Biochemist: The target is holo-[acyl-carrier-protein] synthase from Neorickettsia, possibly one domain of it: MKKKTSIGVDIVKLSRIEKVLELYQQKFLSRFFDMNEIKEAKAHCGKGMVSYLAKRFAAKEAIIKARGHGIGLAIKQISIRNNCKGKPFIYFKDRMLRNSQISLSDDGDYAIAFVVLGDRI

The starting design is a nanobody: QVQLQESGGGLVQPGGSLRLSCAASGFTESTVLEYWVRQAPEKGLEWVSTINEDGSATYYADSVKGRFTVSRDNAKNTLYLQMNSLKPEDAAQYYCAKASKTSSGIEDHYRGQGTQVTVSS

Computed backbone of the complex, before any changes:
Amino acid sequence: MKKKTSIGVDIVKLSRIEKVLELYQQKFLSRFFDMNEIKEAKAHCGKGMVSYLAKRFAAKEAIIKARGHGIGLAIKQISIRNNCKGKPFIYFKDRMLRNSQISLSDDGDYAIAFVVLGDRI
Amino acid sequence: QVQLQESGGGLVQPGGSLRLSCAASGFTESTVLEYWVRQAPEKGLEWVSTINEDGSATYYADSVKGRFTVSRDNAKNTLYLQMNSLKPEDAAQYYCAKASKTSSGIEDHYRGQGTQVTVSS
């Protein structure tokens, strides 16, 4: 029995993010992340910053996949922001996606994001 | 018609083990990822584990690391989840899922009907 859902999964290698960050620095950050994410990322040091960025990058790719085929979605219009307990939430154009869920993890040199998209974007 | 059929759920005591199976059939598109998600009553979907297309990398949610193992038998076209040291918190409906890529490069996600895991204290 066939079932399609609004789910996305993406896996990002931390060393890829580290390399791109080293090569492009602020240009990489400003292209793919909003000011909230950049500020939070810079609060980490070393590999903590790389892991943070990798998770958000994977999350944004997973969200794009969950949305399905489409154009015009700028990746930095999607913002992944933690609440005071550290739980991540999806924002699109500064509006919280209340009917969507996100799970983030890292494992060795990889970050993985899992998204259930219940909001139209 | 594509199908994903989970089996192997049941009732187990805390500390026990179960092995879930997911038989895939009818897929003609390229596999991108295969993964397990679970849903406890009145909760959202929670990602559990992922295996990449050639089985060379596996990933786990923090809550199951060291206790669960994902694997695939390509000859049987079957995905497995070995669950050891089960806890009451692991009780849920478990779904296998598959991301396939169309000729246009779009990923479609499919999910089975699920198999119930109950952990009785």
């Amino acid at each position: 029995m066939k079932k399609k859902t609004s789910i996305g999964v993406d896996i990002v290698k931390l060393s890829r993010i580290e390399k791109v960050l080293e090569l492009y620095q602020q240009k990489f950050l400003s292209r793919f992340f909003d000011m909230n994410e950049i500020k939070e990322a810079k609060a980490h040091c070393g590999k903590g910053m790389v892991s943070y960025l990798a998770k958000r990058f994977a999350a944004k790719e997973a969200i794009i996949k969950a949305r399905g085929h489409g154009i015009g979605l700028a990746i930095k219009q999607i913002s992944i922001r933690n609440n005071c307990k550290g739980k991540p939430f999806i924002y699109f154009k500064d509006r919280m996606l209340r009917n969507s869920q996100i799970s983030l993890s890292d494992d060795g040199d990889y970050a993985i994001a899992f998204v259930v998209l219940g909001d139209r974007i | 018609q594509v199908q994903l059929q989970e089996s192997g759920g049941g009732l187990v005591q805390p500390g026990g083990s179960l092995r879930l199976s997911c038989a895939a059939s009818g897929f003609t598109e390229s596999t991108v990822l295969e993964y397990w998600v679970r849903q406890a009553p009145e909760k959202g979907l929670e990602w559990v584990s992922t295996i990449n297309e050639d089985g060379s990398a596996t990933y786990y949610a923090d809550s199951v690391k060291g206790r669960f193992t994902v694997s695939r038998d390509n000859a049987k076209n079957t995905l497995y989840l070995q669950m050891n040291s089960l806890k009451p918190e692991d009780a849920a409906q478990y779904y296998c899922a598959k991301a396939s890529k169309t000729s246009s490069g779009i990923e479609d996600h499919y999910r089975g009907q699920g198999t119930q895991v109950t952990v009785s204290s």

How does it sit?

Structural biologist: All the structures and binding effects I describe are computed, not measured. Numbering runs sequentially along each chain, without an antibody scheme.

The nanobody's L33, Y35, V37, W47, T50 and Y59 cover a largely hydrophobic strand surface that includes target I7, V9, I11, Y110, I112 and F114. In CDR3, H109 lies across target I7, G8 and V9, while E107 and D108 form salt bridges with target K65 and K4, respectively.

Biochemist: With that as the current lead, what does D108L+H109N do?

Structural biologist: It is predicted to be damaging. Leucine cannot keep the salt bridge to target K4, and asparagine offers the strand less surface than histidine. No reliable binding mode emerges, and either mutation could be responsible.

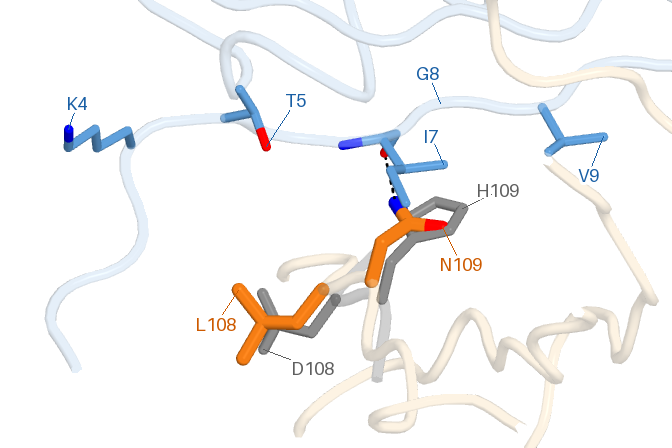
D108L+H109N near target K4, I7, G8 and V9, with old side chains gray, new ones orange and target residues blue. The close-ups each come from a single predicted structure, whose polar contacts are dashed; only those that persist from model to model count as bonds in the text.

Biochemist: What about L33Q+E107S?

Structural biologist: That pair is predicted to be severely damaging. L33 in CDR1 rests against target V9 and I11, which probably suit a polar amide poorly, and serine removes the charge facing target K65. This is inference, since the candidate has no dependable placement.

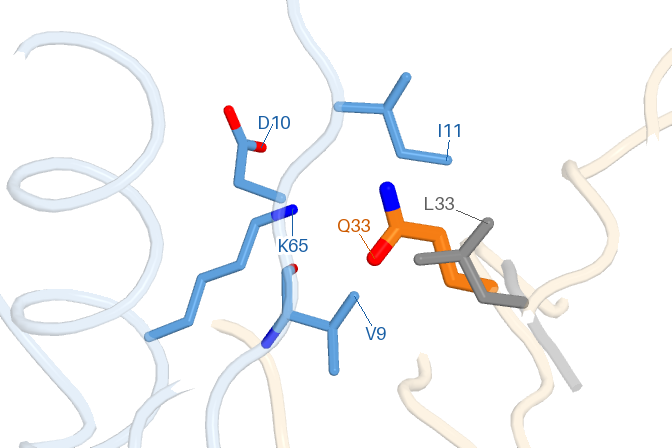
L33Q beside target V9, D10, I11 and K65.

Biochemist: And Y35R+I106T?

Structural biologist: It is also predicted to be severely damaging, with an uncertain orientation. Y35 in CDR1 meets target I7, V9 and F114, whereas I106 in CDR3 only grazes target H69. A charge on that hydrophobic patch is a plausible cause, though its effect is not isolated.

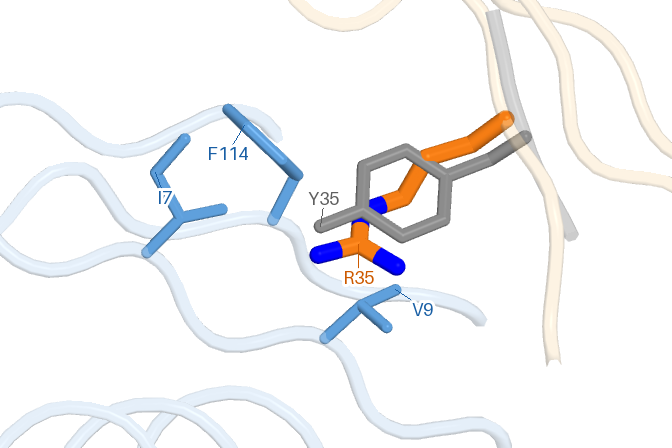
Y35R with target I7, V9 and F114.

Biochemist: How does E107Q fare alone?

Structural biologist: On this lead, it is predicted to be damaging. Glutamine keeps roughly the shape of glutamate but lacks its charge, so losing the salt bridge to target K65 may be the cost. Its new contacts cannot be assigned reliably.

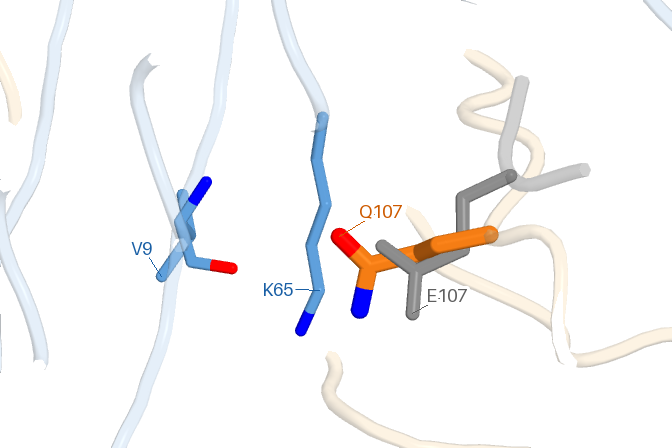
E107Q near target V9 and K65.

Biochemist: And in the combination S100T+E107Q?

Structural biologist: Again the prediction is damaging, with no settled placement. S100 in CDR3 has no consistent target contact, and threonine there does not appear to make up for the missing charge.

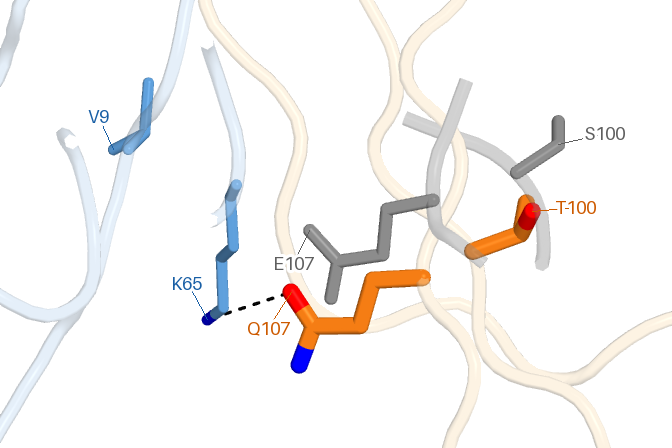
S100T+E107Q, with target V9 and K65.

Biochemist: What happens with Y110P in the nanobody?

Structural biologist: It is predicted to be damaging. This CDR3 tyrosine leans on target K2. Proline removes the aromatic ring and constrains the backbone, and either might matter, but the complex is too uncertain to say.

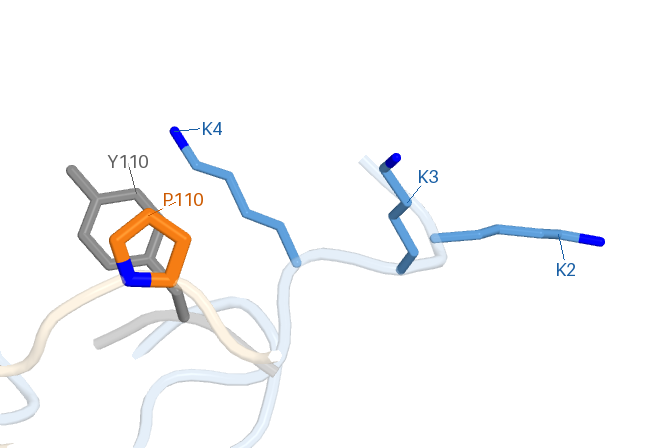
Nanobody Y110P beside target K2, K3 and K4.

Biochemist: And Y110W at the same position?

Structural biologist: That is predicted to be tolerated, with essentially no change. Tryptophan lies against target K2 as tyrosine does, suggesting that either aromatic face serves. The starting design remains the current lead.

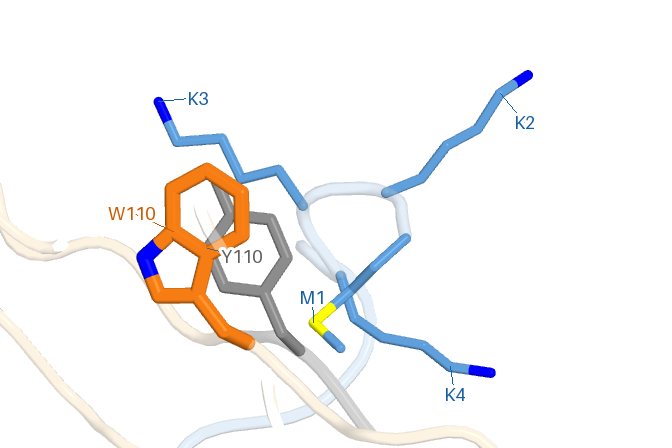
Nanobody Y110W with target M1, K2, K3 and K4.

Biochemist: What about L33I+H109L?

Structural biologist: The predicted effect is severely damaging, and no trustworthy arrangement emerges. Isoleucine branches closer to the backbone and may fit target V9 and I11 differently, while leucine lacks the flat, polar ring that lies along target I7 to V9. Hydrophobicity alone seems insufficient.

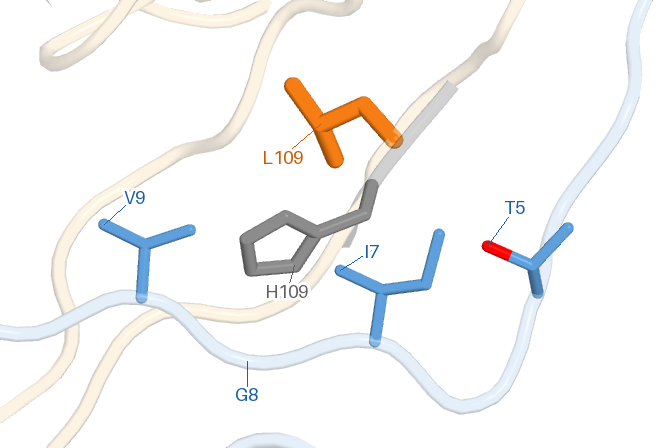
H109L near target I7, G8 and V9, with the variant laid onto the earlier design's pose.

Biochemist: How does E107Q+H109S compare?

Structural biologist: It is predicted to be damaging. It removes both the charge facing target K65 and the ring against the strand. Without a reliable complex, I cannot say what replaces those contacts.

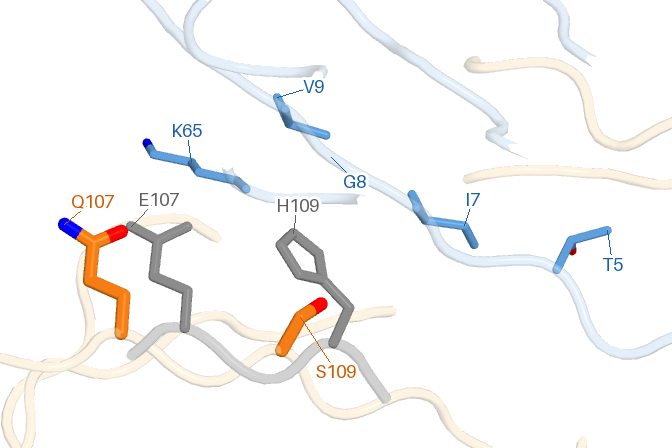
E107Q+H109S with target I7, G8, V9 and K65.

Biochemist: What does I106Q do?

Structural biologist: It is predicted to be advantageous, and this candidate becomes the current lead. Isoleucine brushes target H69, and glutamine lightly touches both G68 and H69. A polar residue may suit this loop edge better, but the contacts do not really explain the gain: nanobody L33 loses target I11, and Y35 and H109 lose target V9.

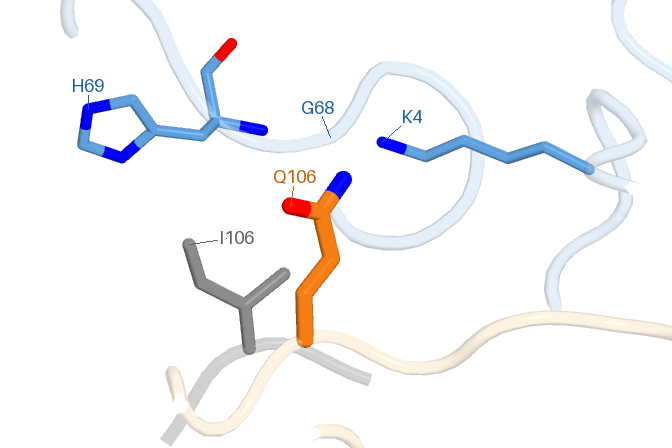
I106Q near target K4, G68 and H69.

Biochemist: With Q106 in place, what about E29F?

Structural biologist: It is predicted to be tolerated, leaving things about level, and is not carried forward. Neither residue at this CDR1 position holds a lasting target contact. Changes elsewhere may offset each other: nanobody E107 gains a hydrogen bond to the target V9 backbone, while L45 loses its bond to target Q101.

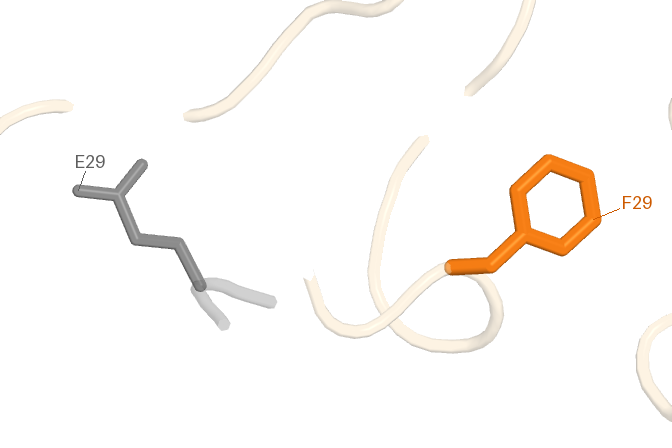
E29F, with the old binder laid onto the new pose and no target residue close enough to draw.

Biochemist: And T102N+D108W?

Structural biologist: This candidate is predicted to be damaging. CDR3 position 102 has no regular target partner before or after. In the current lead, D108 forms its salt bridge with target K2, whereas tryptophan rests against target K4. Losing an acid beside these lysines may be the cost, though the mutations are not separated.

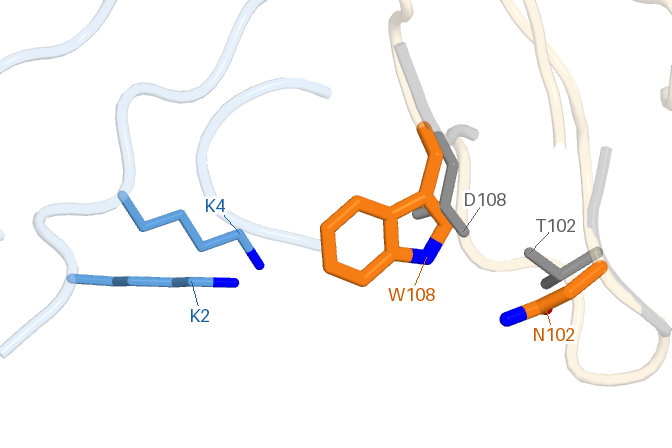
T102N+D108W with target K2 and K4.

Biochemist: How about Y35F+H109N?

Structural biologist: It is predicted to be severely damaging, although the local contacts survive. Phenylalanine keeps target F114 and adds V9, and asparagine retains the hydrogen bond that H109 makes to the target I7 backbone in the current lead. However, the nanobody shifts, and its T50 and Y59 lose target I112. That repositioning may matter more than the local chemistry.

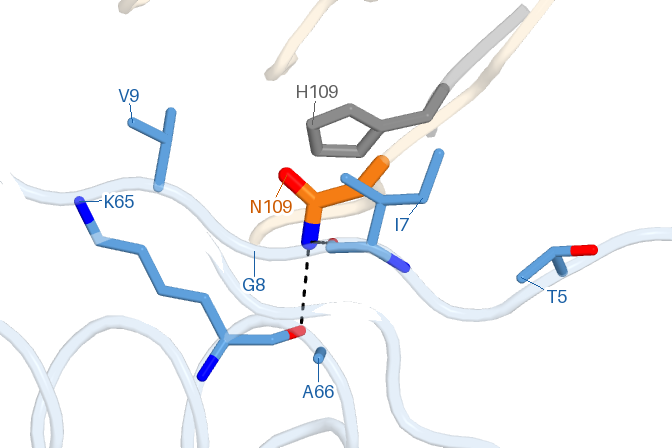
H109N near target I7, G8, V9, K65 and A66.

Biochemist: What does A57R+E107Q give?

Structural biologist: It is predicted to be strongly advantageous, and both mutations join Q106 in the current lead. A57 in CDR2 has no stable contact, but arginine lies against target Y110 and hydrogen bonds to it. Q107 gives up the salt bridge, stays against target K65 and hydrogen bonds to the target V9 backbone. Nanobody L33 also regains target I11.

Because E107Q alone is predicted to be damaging on the starting design, it is tempting to credit arginine. Position 106 also differs now, though, and no candidate isolates A57R.

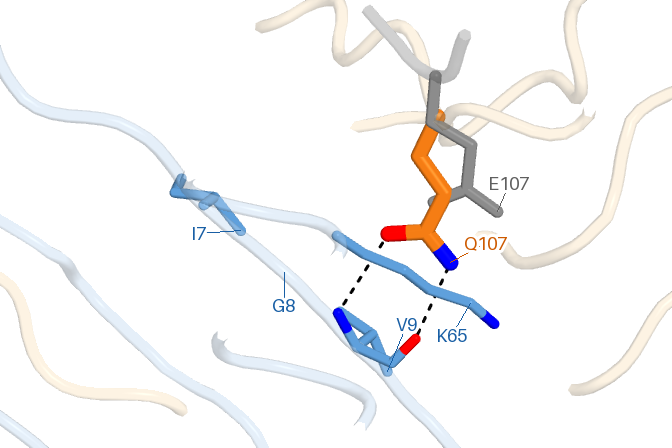
E107Q beside target I7, G8, V9 and K65.

Biochemist: And Y59W+Q106K?

Structural biologist: That pair is predicted to be advantageous, and both are kept. In CDR2, tryptophan retains tyrosine's contacts with target I11, Y110 and I112, reaches target D106 and D107, and hydrogen bonds to the target Y110 backbone. Where Q106 meets target H69, lysine touches G68 and hydrogen bonds to target S6. Nanobody R57 also gains salt bridges with target D107 and D109. Fuller coverage of that acidic loop may help, but either mutation could contribute.

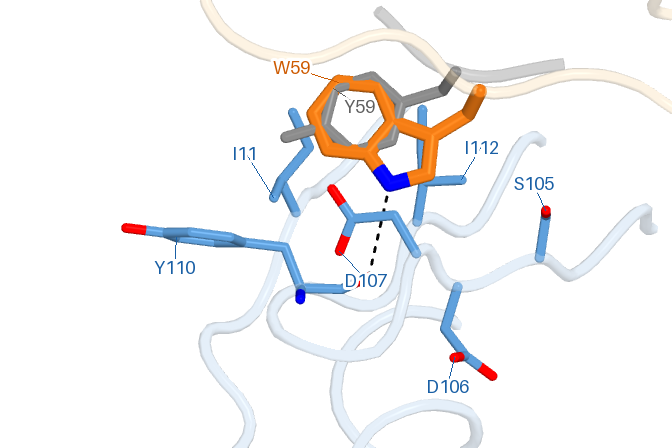
Y59W among target I11, D106, D107, Y110 and I112.

Biochemist: Which design comes out best overall?

Structural biologist: The one carrying A57R+Y59W+I106K+E107Q relative to the start. It is predicted to be far better than the starting design, with a confidently modelled interface.

Its sequence is: QVQLQESGGGLVQPGGSLRLSCAASGFTESTVLEYWVRQAPEKGLEWVSTINEDGSRTWYADSVKGRFTVSRDNAKNTLYLQMNSLKPEDAAQYYCAKASKTSSGKQDHYRGQGTQVTVSS

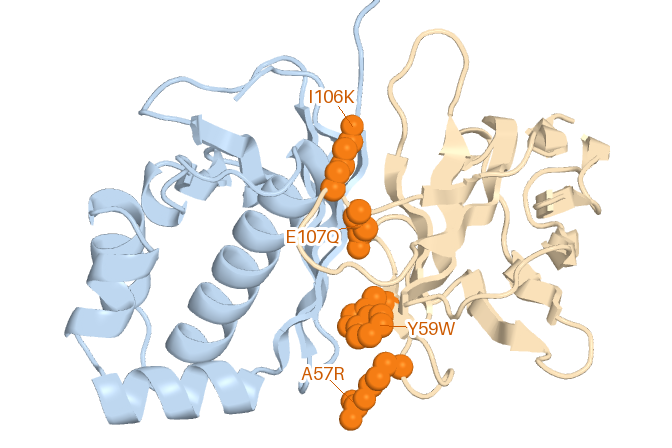
The whole final complex, with the target pale blue, the binder pale orange and side chains that differ from the start as orange spheres.

Biochemist: So what does this target want from a binder?

Structural biologist: The predictions favor a hydrophobic and aromatic core, with nanobody L33 on target V9 and I11, and Y35, V37 and W47 around target F114. In CDR2, they favor arginine at 57 facing target D107 and D109, alongside a broad aromatic residue at 59. In CDR3, they favor a long polar side chain at 106, with Q107 and H109 hydrogen bonding to the target backbone at V9 and I7. Glutamine at 107 is favored only in the company of R57 and a polar 106.

They argue against proline at nanobody 110, where tryptophan is tolerated, and against neutralizing E107 alone. They also discourage replacing L33, Y35, D108 or H109, even with similar residues at 33 and 35, although that evidence comes entirely from paired mutations.